Designing a nanobody against a carrier domain from Mesobacillus zeae

The target is a carrier domain-containing protein from Mesobacillus zeae. Its site is largely helical, with hydrophobic residues set among acidic ones.

Target sequence: MDFDIPAGGLYLDTKLKDIDISVLKDVISSFSQDYKPRNDISMNDHLVDDLGIDSIALISLVISLEDHFHINITDDMMVPENFETVSSVSIMINTLLERLHG

Starting nanobody: QVQLVESGGGLVQAGGSLRLSCAASGNISSSLIVGWYRQTPGSQRELVATIWGYRSSYAGNTNYVDSVKGRFTISGDNAKNTVYLQMSSLKPEDTAVYYCNLVFLNRPTRQAAEYWGQGTQVTVSS

A model of the two together, with the target as the first chain:
């Protein structure tokens, strides 16, 4: 097995169609009000209204998403629509991964 | 260091209008979210509206909670380092202390920073 993993942690395989939803929910869980468990988080949950993620938690979430998915959430992606629901965040991450790996 | 000062609160009749201002001192940098929150006694602060964007010379992207959509408008004037909340069709349930909140991401340190104002009282009488 001649797989070469770059320094600095895990990288997502560029051939995957979708990100690992369980990883996304784990990251979001750590910023939710009262640390709502991953199994209680729905893709349709609203980050603010359902998960209690306020502005400061949301900015901290951005940093964590960048680290876990090895992406740069550029300023053009810093819009409310990308952070409305868990599904919205997933779509934003997949868009950024497609930009990196075409 | 950023300081935030809210103004424009007061007593108003139901159906009336007020314009709140949040003036910031200091450097407002990129990756910035400015929000208005409100709080009644015995309750937690709740988000009302946000304006997103670090490019201050154009309208930023905005978001509102459902209870204020169509009635409240958040906007910015970067030349004055000021964000506004235009409130119209006010209802008694809008009575609260309104707080300005500013958050930004310091990319070199990879840390979020948060600042709050002291609040301005809005009282809507029936």
């Amino acid at each position: 097995m001649d797989f070469d993993i770059p320094a600095g942690g895990l990288y997502l395989d560029t051939k995957l169609k979708d990100i690992d939803i369980s990883v996304l929910k784990d990251v979001i869980s750590s910023f939710s009000q009262d640390y709502k468990p991953r199994n209680d988080i729905s893709m349709n949950d609203h980050l603010v209204d359902d998960l209690g993620i306020d502005s400061i938690a949301l900015i901290s979430l951005v940093i964590s998403l960048e680290d876990h998915f090895h992406i740069n959430i550029t300023d053009d992606m810093m819009v409310p629509e990308n952070f409305e629901t868990v599904s919205s965040v997933s779509i934003m991450i997949n868009t950024l991964l497609e930009r990196l790996h075409g | 260091q950023v300081q935030l000062v809210e103004s424009g609160g007061g007593l108003v009749q139901a159906g009336g209008s007020l314009r709140l201002s949040c003036a910031a001192s200091g450097n407002i940098s990129s990756s910035l979210i400015v929000g208005w929150y409100r709080q009644t006694p015995g309750s937690q602060r709740e988000l009302v509206a946000t304006i997103w964007g670090y490019r201050s010379s154009y309208a930023g992207n905005t978001n509102y909670v459902d209870s204020v959509k169509g009635r409240f408008t958040i906007s910015g004037d970067n030349a004055k380092n000021t964000v506004y909340l235009q409130m119209s069709s006010l209802k008694p349930e809008d009575t609260a202390v309104y707080y300005c909140n500013l958050v930004f991401l310091n990319r070199p340190t990879r840390q979020a920073a948060e600042y709050w104002g002291q609040g301005t009282q809005v009282t809507v009488s029936s």

Numbering is sequential along each chain, not by an antibody convention. All structures and outcomes here are computed, not measured. Each variant is compared with the template, the best design so far. Swaps are always in the nanobody.

1. Leucine goes in place of Val103 and asparagine in place of Ala112. Both original CDR3 residues rest against target Ile56 and Ile59, and Val103 also meets Ser55. The variant should bind far less tightly than the template. No reliable binding arrangement emerges, perhaps because larger side chains crowd the helix.

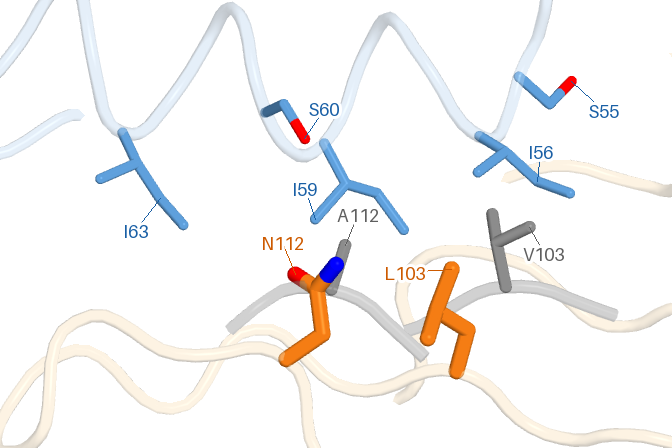
Leucine at 103 and asparagine at 112 near target Ser55, Ile56 and Ile59, with old side chains gray, new ones orange and target residues blue. The close-ups each come from a single predicted structure, whose polar contacts are dashed; the discussion ignores those that don't recur across predictions.

2. Arginine goes in place of Ser30, a CDR1 residue that grazes target Asp75. The model leaves the interface about as strong as before, and the template stays. Arginine also only grazes Asp75, and contacts gained elsewhere seem to offset those lost.

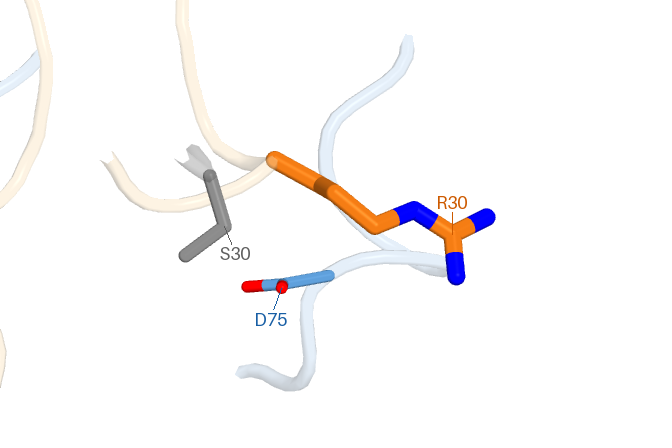
Arginine in place of Ser30, beside target Asp75.

3. Phenylalanine goes in place of Arg110, which forms salt bridges from CDR3 to target Glu66 and Asp67. By the model's reckoning, this is a far weaker binder, with no dependable placement. Phenylalanine offers neither charge nor a hydrogen-bond donor, which probably leaves the two carboxylates unsatisfied.

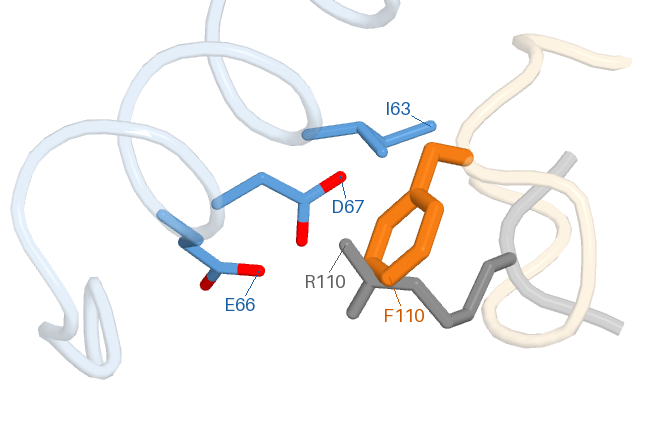
Phenylalanine at 110, overlaid on the earlier pose near target Ile63, Glu66 and Asp67.

4. Threonine goes in place of Arg107, which pairs with target Glu66 and hydrogen-bonds to the backbone of Ile73. The swap pushes predicted binding sharply downward. Threonine makes no lasting contact, and the nanobody shifts, bringing its Tyr54 against target Val62, Glu66 and Met78. Arginine's reach and charge appear to anchor the original arrangement.

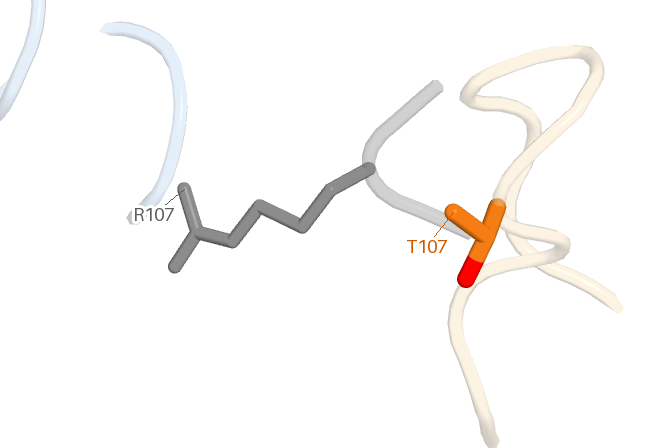
Threonine at 107, with the old binder overlaid on the new pose and no target residue close enough to draw.

5. Leucine goes in place of both Tyr54, a CDR2 residue with no regular target contact, and Ala112, which meets target Ile56 and Ile59. The computed verdict is strongly destabilizing for binding. Leu54 stays clear, while Leu112 keeps only Ile59, and the nanobody's Tyr37 and Val103 lose contacts with target Ser55. Bulk at 112 may unseat the helix, though either swap could contribute.

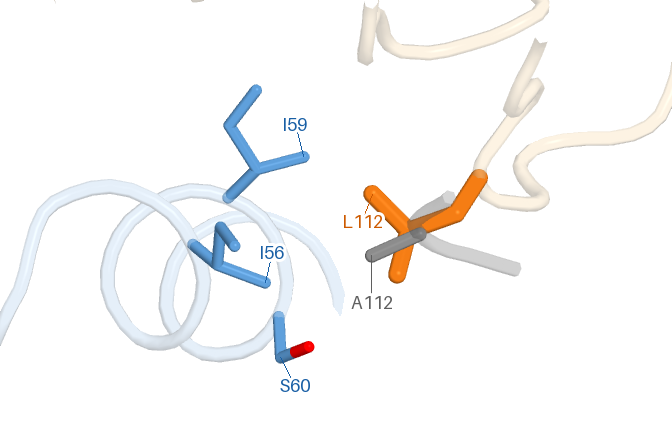
Leucine in place of Ala112, near target Ile56, Ile59 and Ser60.

6. Tyrosine goes in place of Ser30, at the fringe of target Asp75, and arginine in place of Ala112, against Ile56 and Ile59. This variant should bind less tightly than the template. Tyr30 has no persistent partner. Arg112 keeps Ile59 and hydrogen-bonds to target Ser60 but loses Ile56, possibly a poor trade.

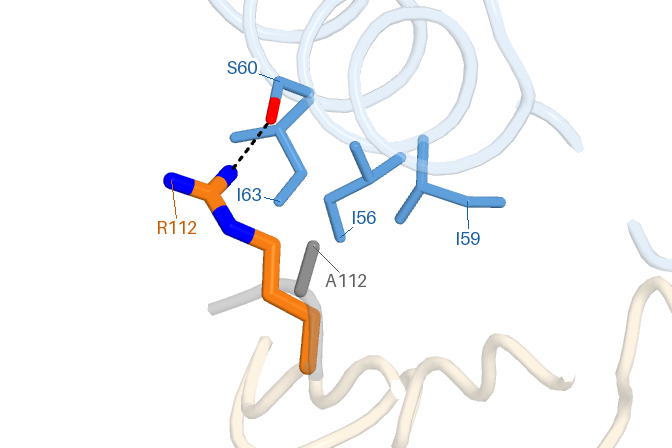
Arginine in place of Ala112, near target Ile56, Ile59 and Ser60.

7. Histidine goes in place of Ala112 and phenylalanine in place of Glu114, both of which lie against target Ile56. The model says the pair greatly weakens the interface, and it cannot settle on a complex. Two rings may be more than this stretch of helix accommodates.

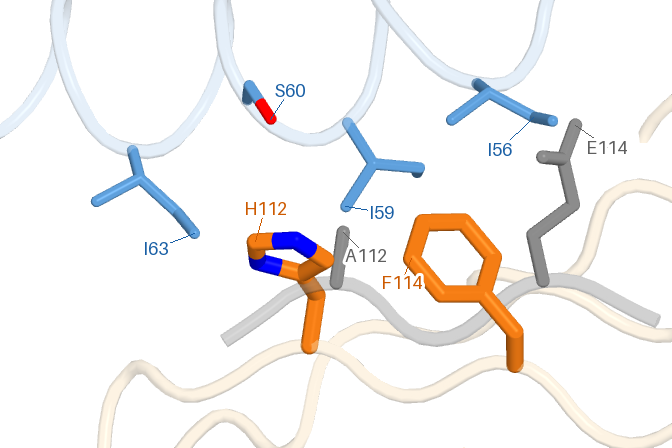
Histidine at 112 and phenylalanine at 114, near target Ile56, Ile59 and Ser60.

8. Glutamate goes in place of Trp52, the CDR2 residue nestled among target Leu58, Met78, Val79, Pro80 and Phe83. The prediction is a far weaker binder, with no trustworthy placement. The likely cost is twofold: a broad nonpolar ring is removed, and a charge is offered to a hydrophobic pocket.

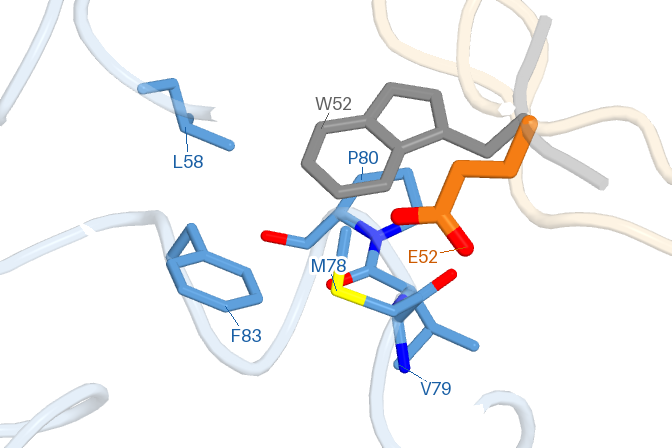
Glutamate at 52, overlaid on the earlier pose among target Leu58, Met78, Val79, Pro80 and Phe83.

9. Valine goes in place of Phe104, which brushes target Ile59, and tyrosine in place of Arg107, the partner of Glu66 and Ile73. Together they push predicted binding downward. Neither newcomer holds a contact, and the nanobody shifts, again bringing its Tyr54 to target Val62 and Glu66. The resemblance to variant 4 points to the missing arginine.

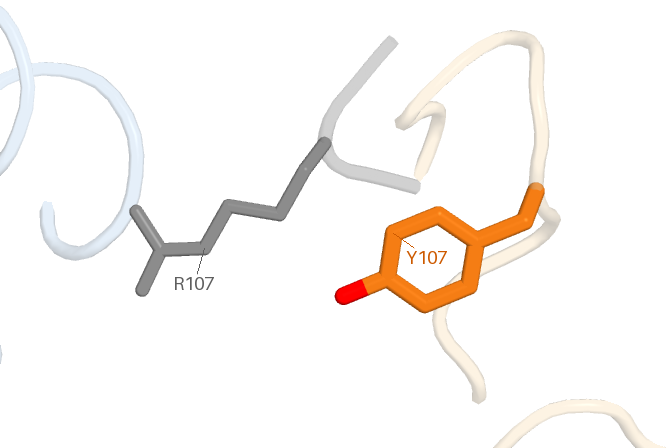
Tyrosine at 107, with the old binder overlaid on the new pose and no target residue close enough to draw.

10. Glycine goes in place of Val103, which covers target Ser55, Ile56 and Ile59, and valine in place of Leu105, which spans Ile59 and Ile63. The pair is modelled as destabilizing for binding. Gly103 only skims Ile59, and Val105 retains just Ile63. Shortening both side chains probably leaves Ile59 poorly covered.

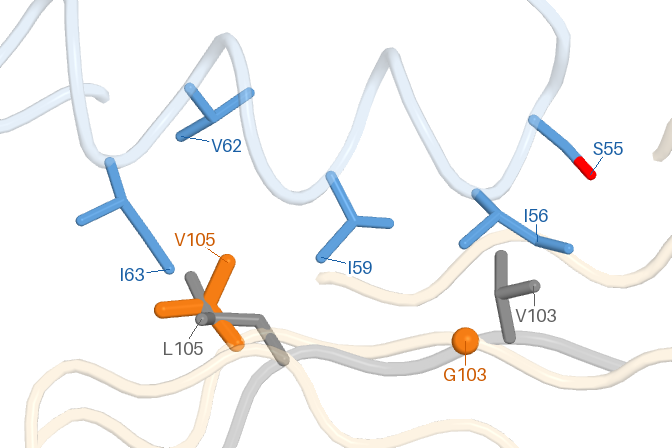
Glycine at 103 and valine at 105, near target Ser55, Ile56, Ile59 and Ile63.

11. Asparagine goes in place of both Val103, on the target's Ser55, Ile56 and Ile59, and Arg110, bridged to Glu66 and Asp67. The variant should bind less tightly than the template. Asn103 loses Ile59, and Asn110 hardly reaches Ile63 and Glu66. The first seems too polar for its surroundings and the second too short, but their effects cannot be separated.

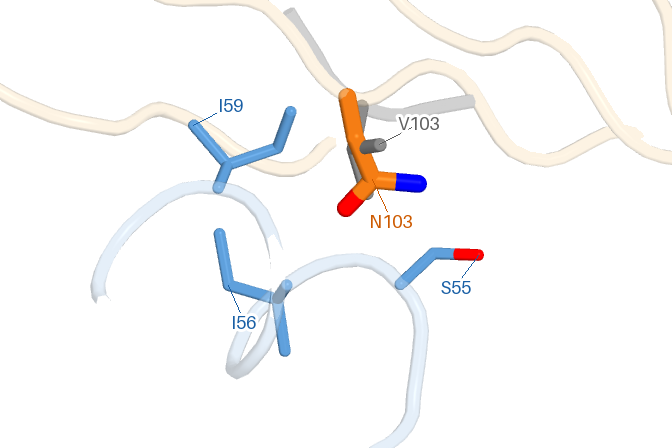
Asparagine in place of Val103, near target Ser55, Ile56 and Ile59.

12. Tyrosine goes in place of Val103 and methionine in place of Ala112, the pair that shares target Ile56 and Ile59. The model says the interface weakens severely, and it finds no convincing arrangement. Both side chains can pack against nonpolar surfaces, so size is the likelier problem.

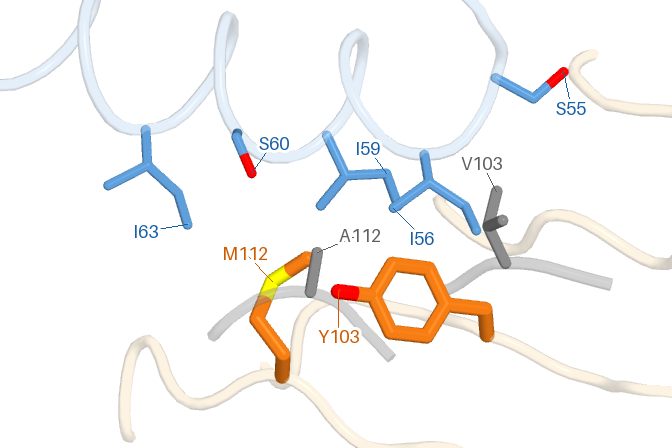
Tyrosine at 103 and methionine at 112, near target Ser55, Ile56 and Ile59.

13. Aspartate goes in place of Leu105, which lies across target Ile59 and Ile63. By the model's reckoning, this is a weaker binder. Asp105 keeps Ile63, loses Ile59 and sits close to target Glu66. Reduced packing and repulsion between like charges plausibly both contribute.

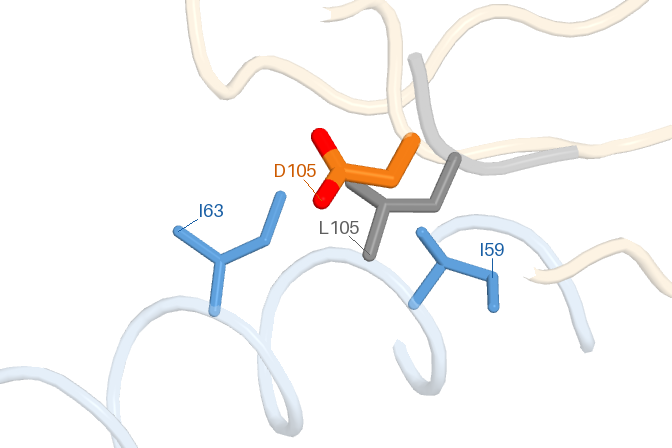
Aspartate in place of Leu105, near target Ile59 and Ile63.

14. Histidine goes in place of Trp52, which occupies the target pocket lined by Leu58, Met78 and Phe83. Predicted binding falls steeply, and the placement becomes uncertain. Aromatic character alone seems insufficient, since histidine is smaller and more polar than tryptophan.

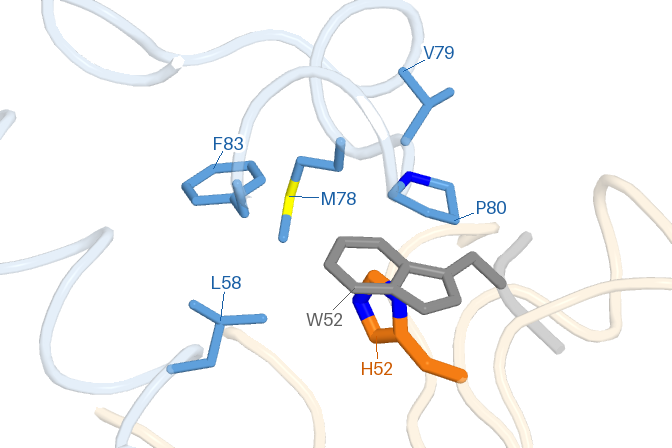
Histidine at 52, overlaid on the earlier pose among target Leu58, Met78, Val79, Pro80 and Phe83.

15. Phenylalanine goes in place of Tyr54, which has no regular target contact, and valine in place of Ala113, which brushes target Ile56. The computed verdict is stabilizing for binding, and this variant becomes the template. Neither new residue engages the target consistently. Elsewhere, the nanobody's Ser31, Ile33 and Tyr58 gain contacts with target Met78, Ser55 and Glu81 respectively, while its Tyr37 and Asn63 lose some. These changes do not clearly explain the gain.

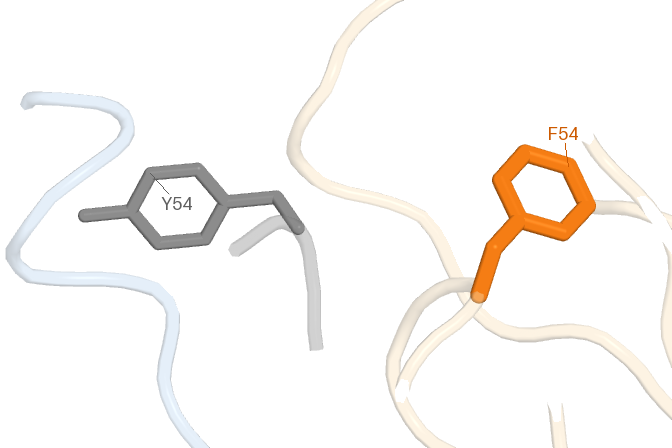
Phenylalanine at 54, with the old binder overlaid on the new pose and no target residue close enough to draw.

16. Proline goes in place of Ser29, which skims target Asp75, and tyrosine in place of Arg110, the salt-bridge partner of Glu66 and Asp67. The variant should bind more tightly than the template, and both swaps are carried forward. Pro29 makes no lasting contact. Tyr110 lies against target Ile63 and Glu66 and hydrogen-bonds to Glu66, Asp67 and the Ile63 backbone. The nanobody's Tyr37 strengthens its ties to target Ser55, while the previous variant's new contacts disappear. Comparison with phenylalanine in variant 3 suggests that the hydroxyl matters, although the template differs and proline may contribute.

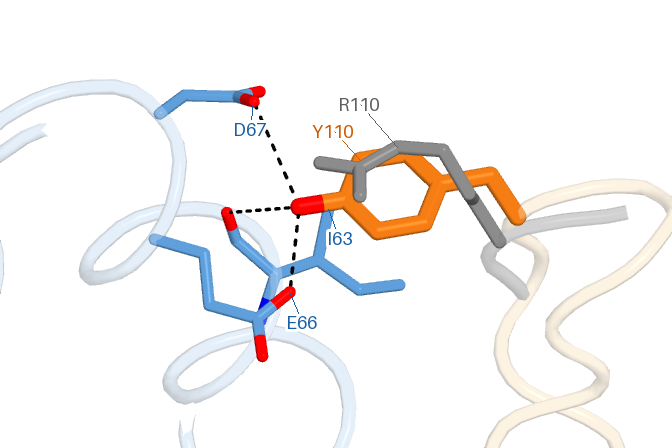
Tyrosine in place of Arg110, near target Ile63, Glu66 and Asp67.

17. Isoleucine goes in place of Gly53, a CDR2 residue with no consistent target contact. The model says the swap strengthens the interface, and it is kept. Ile53 does not engage the target itself, but neighboring Phe54 now rests on target Met78. Replacing flexible glycine may steady the loop in a useful shape.

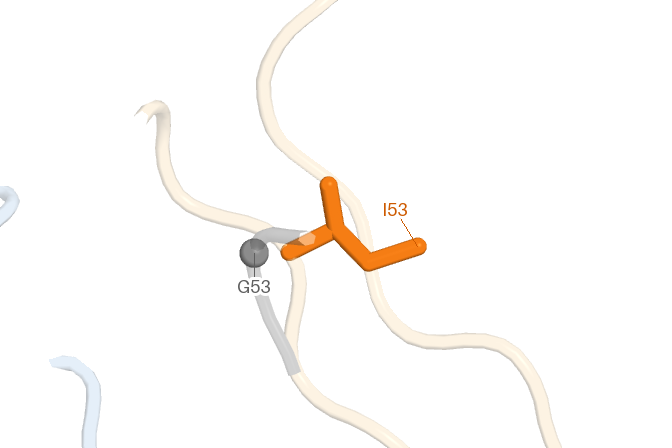
Isoleucine in place of Gly53, with no target residue close enough to draw.

Variant 17 is the best overall, with a confidently modelled interface and far better predicted binding than the start. It carries Pro29, Ile53, Phe54, Tyr110 and Val113.

Final nanobody: QVQLVESGGGLVQAGGSLRLSCAASGNIPSSLIVGWYRQTPGSQRELVATIWIFRSSYAGNTNYVDSVKGRFTISGDNAKNTVYLQMSSLKPEDTAVYYCNLVFLNRPTYQAVEYWGQGTQVTVSS

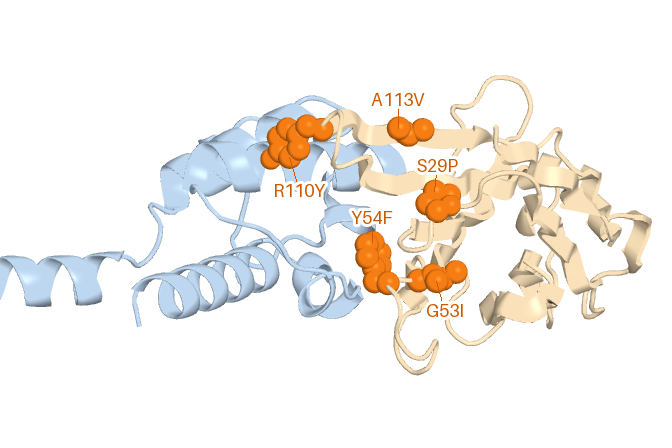
The final complex, with the target pale blue, the nanobody pale orange and side chains that differ from the start as orange spheres.

The predictions favor a large nonpolar ring, Trp52, in the target pocket of Leu58, Met78, Val79, Pro80 and Phe83, with Phe54 alongside on Met78. Over target Ile56, Ile59 and Ile63, they favor closely fitted hydrophobic side chains: Val103, Leu105 and Ala112. Every variant that altered Val103 or enlarged Ala112 fares worse, though always with a second swap present.

The target's acidic edge appears to want long hydrogen-bond donors. Arg107 ties down Glu66 and the Ile73 backbone, while position 110 accepts arginine or, in the best design, tyrosine, which also covers Ile63. The predictions argue against acidic or smaller polar side chains at 52, negative charge at 105, loss of Arg107, a ring without a donor at 110, and extra bulk against Ile56 and Ile59.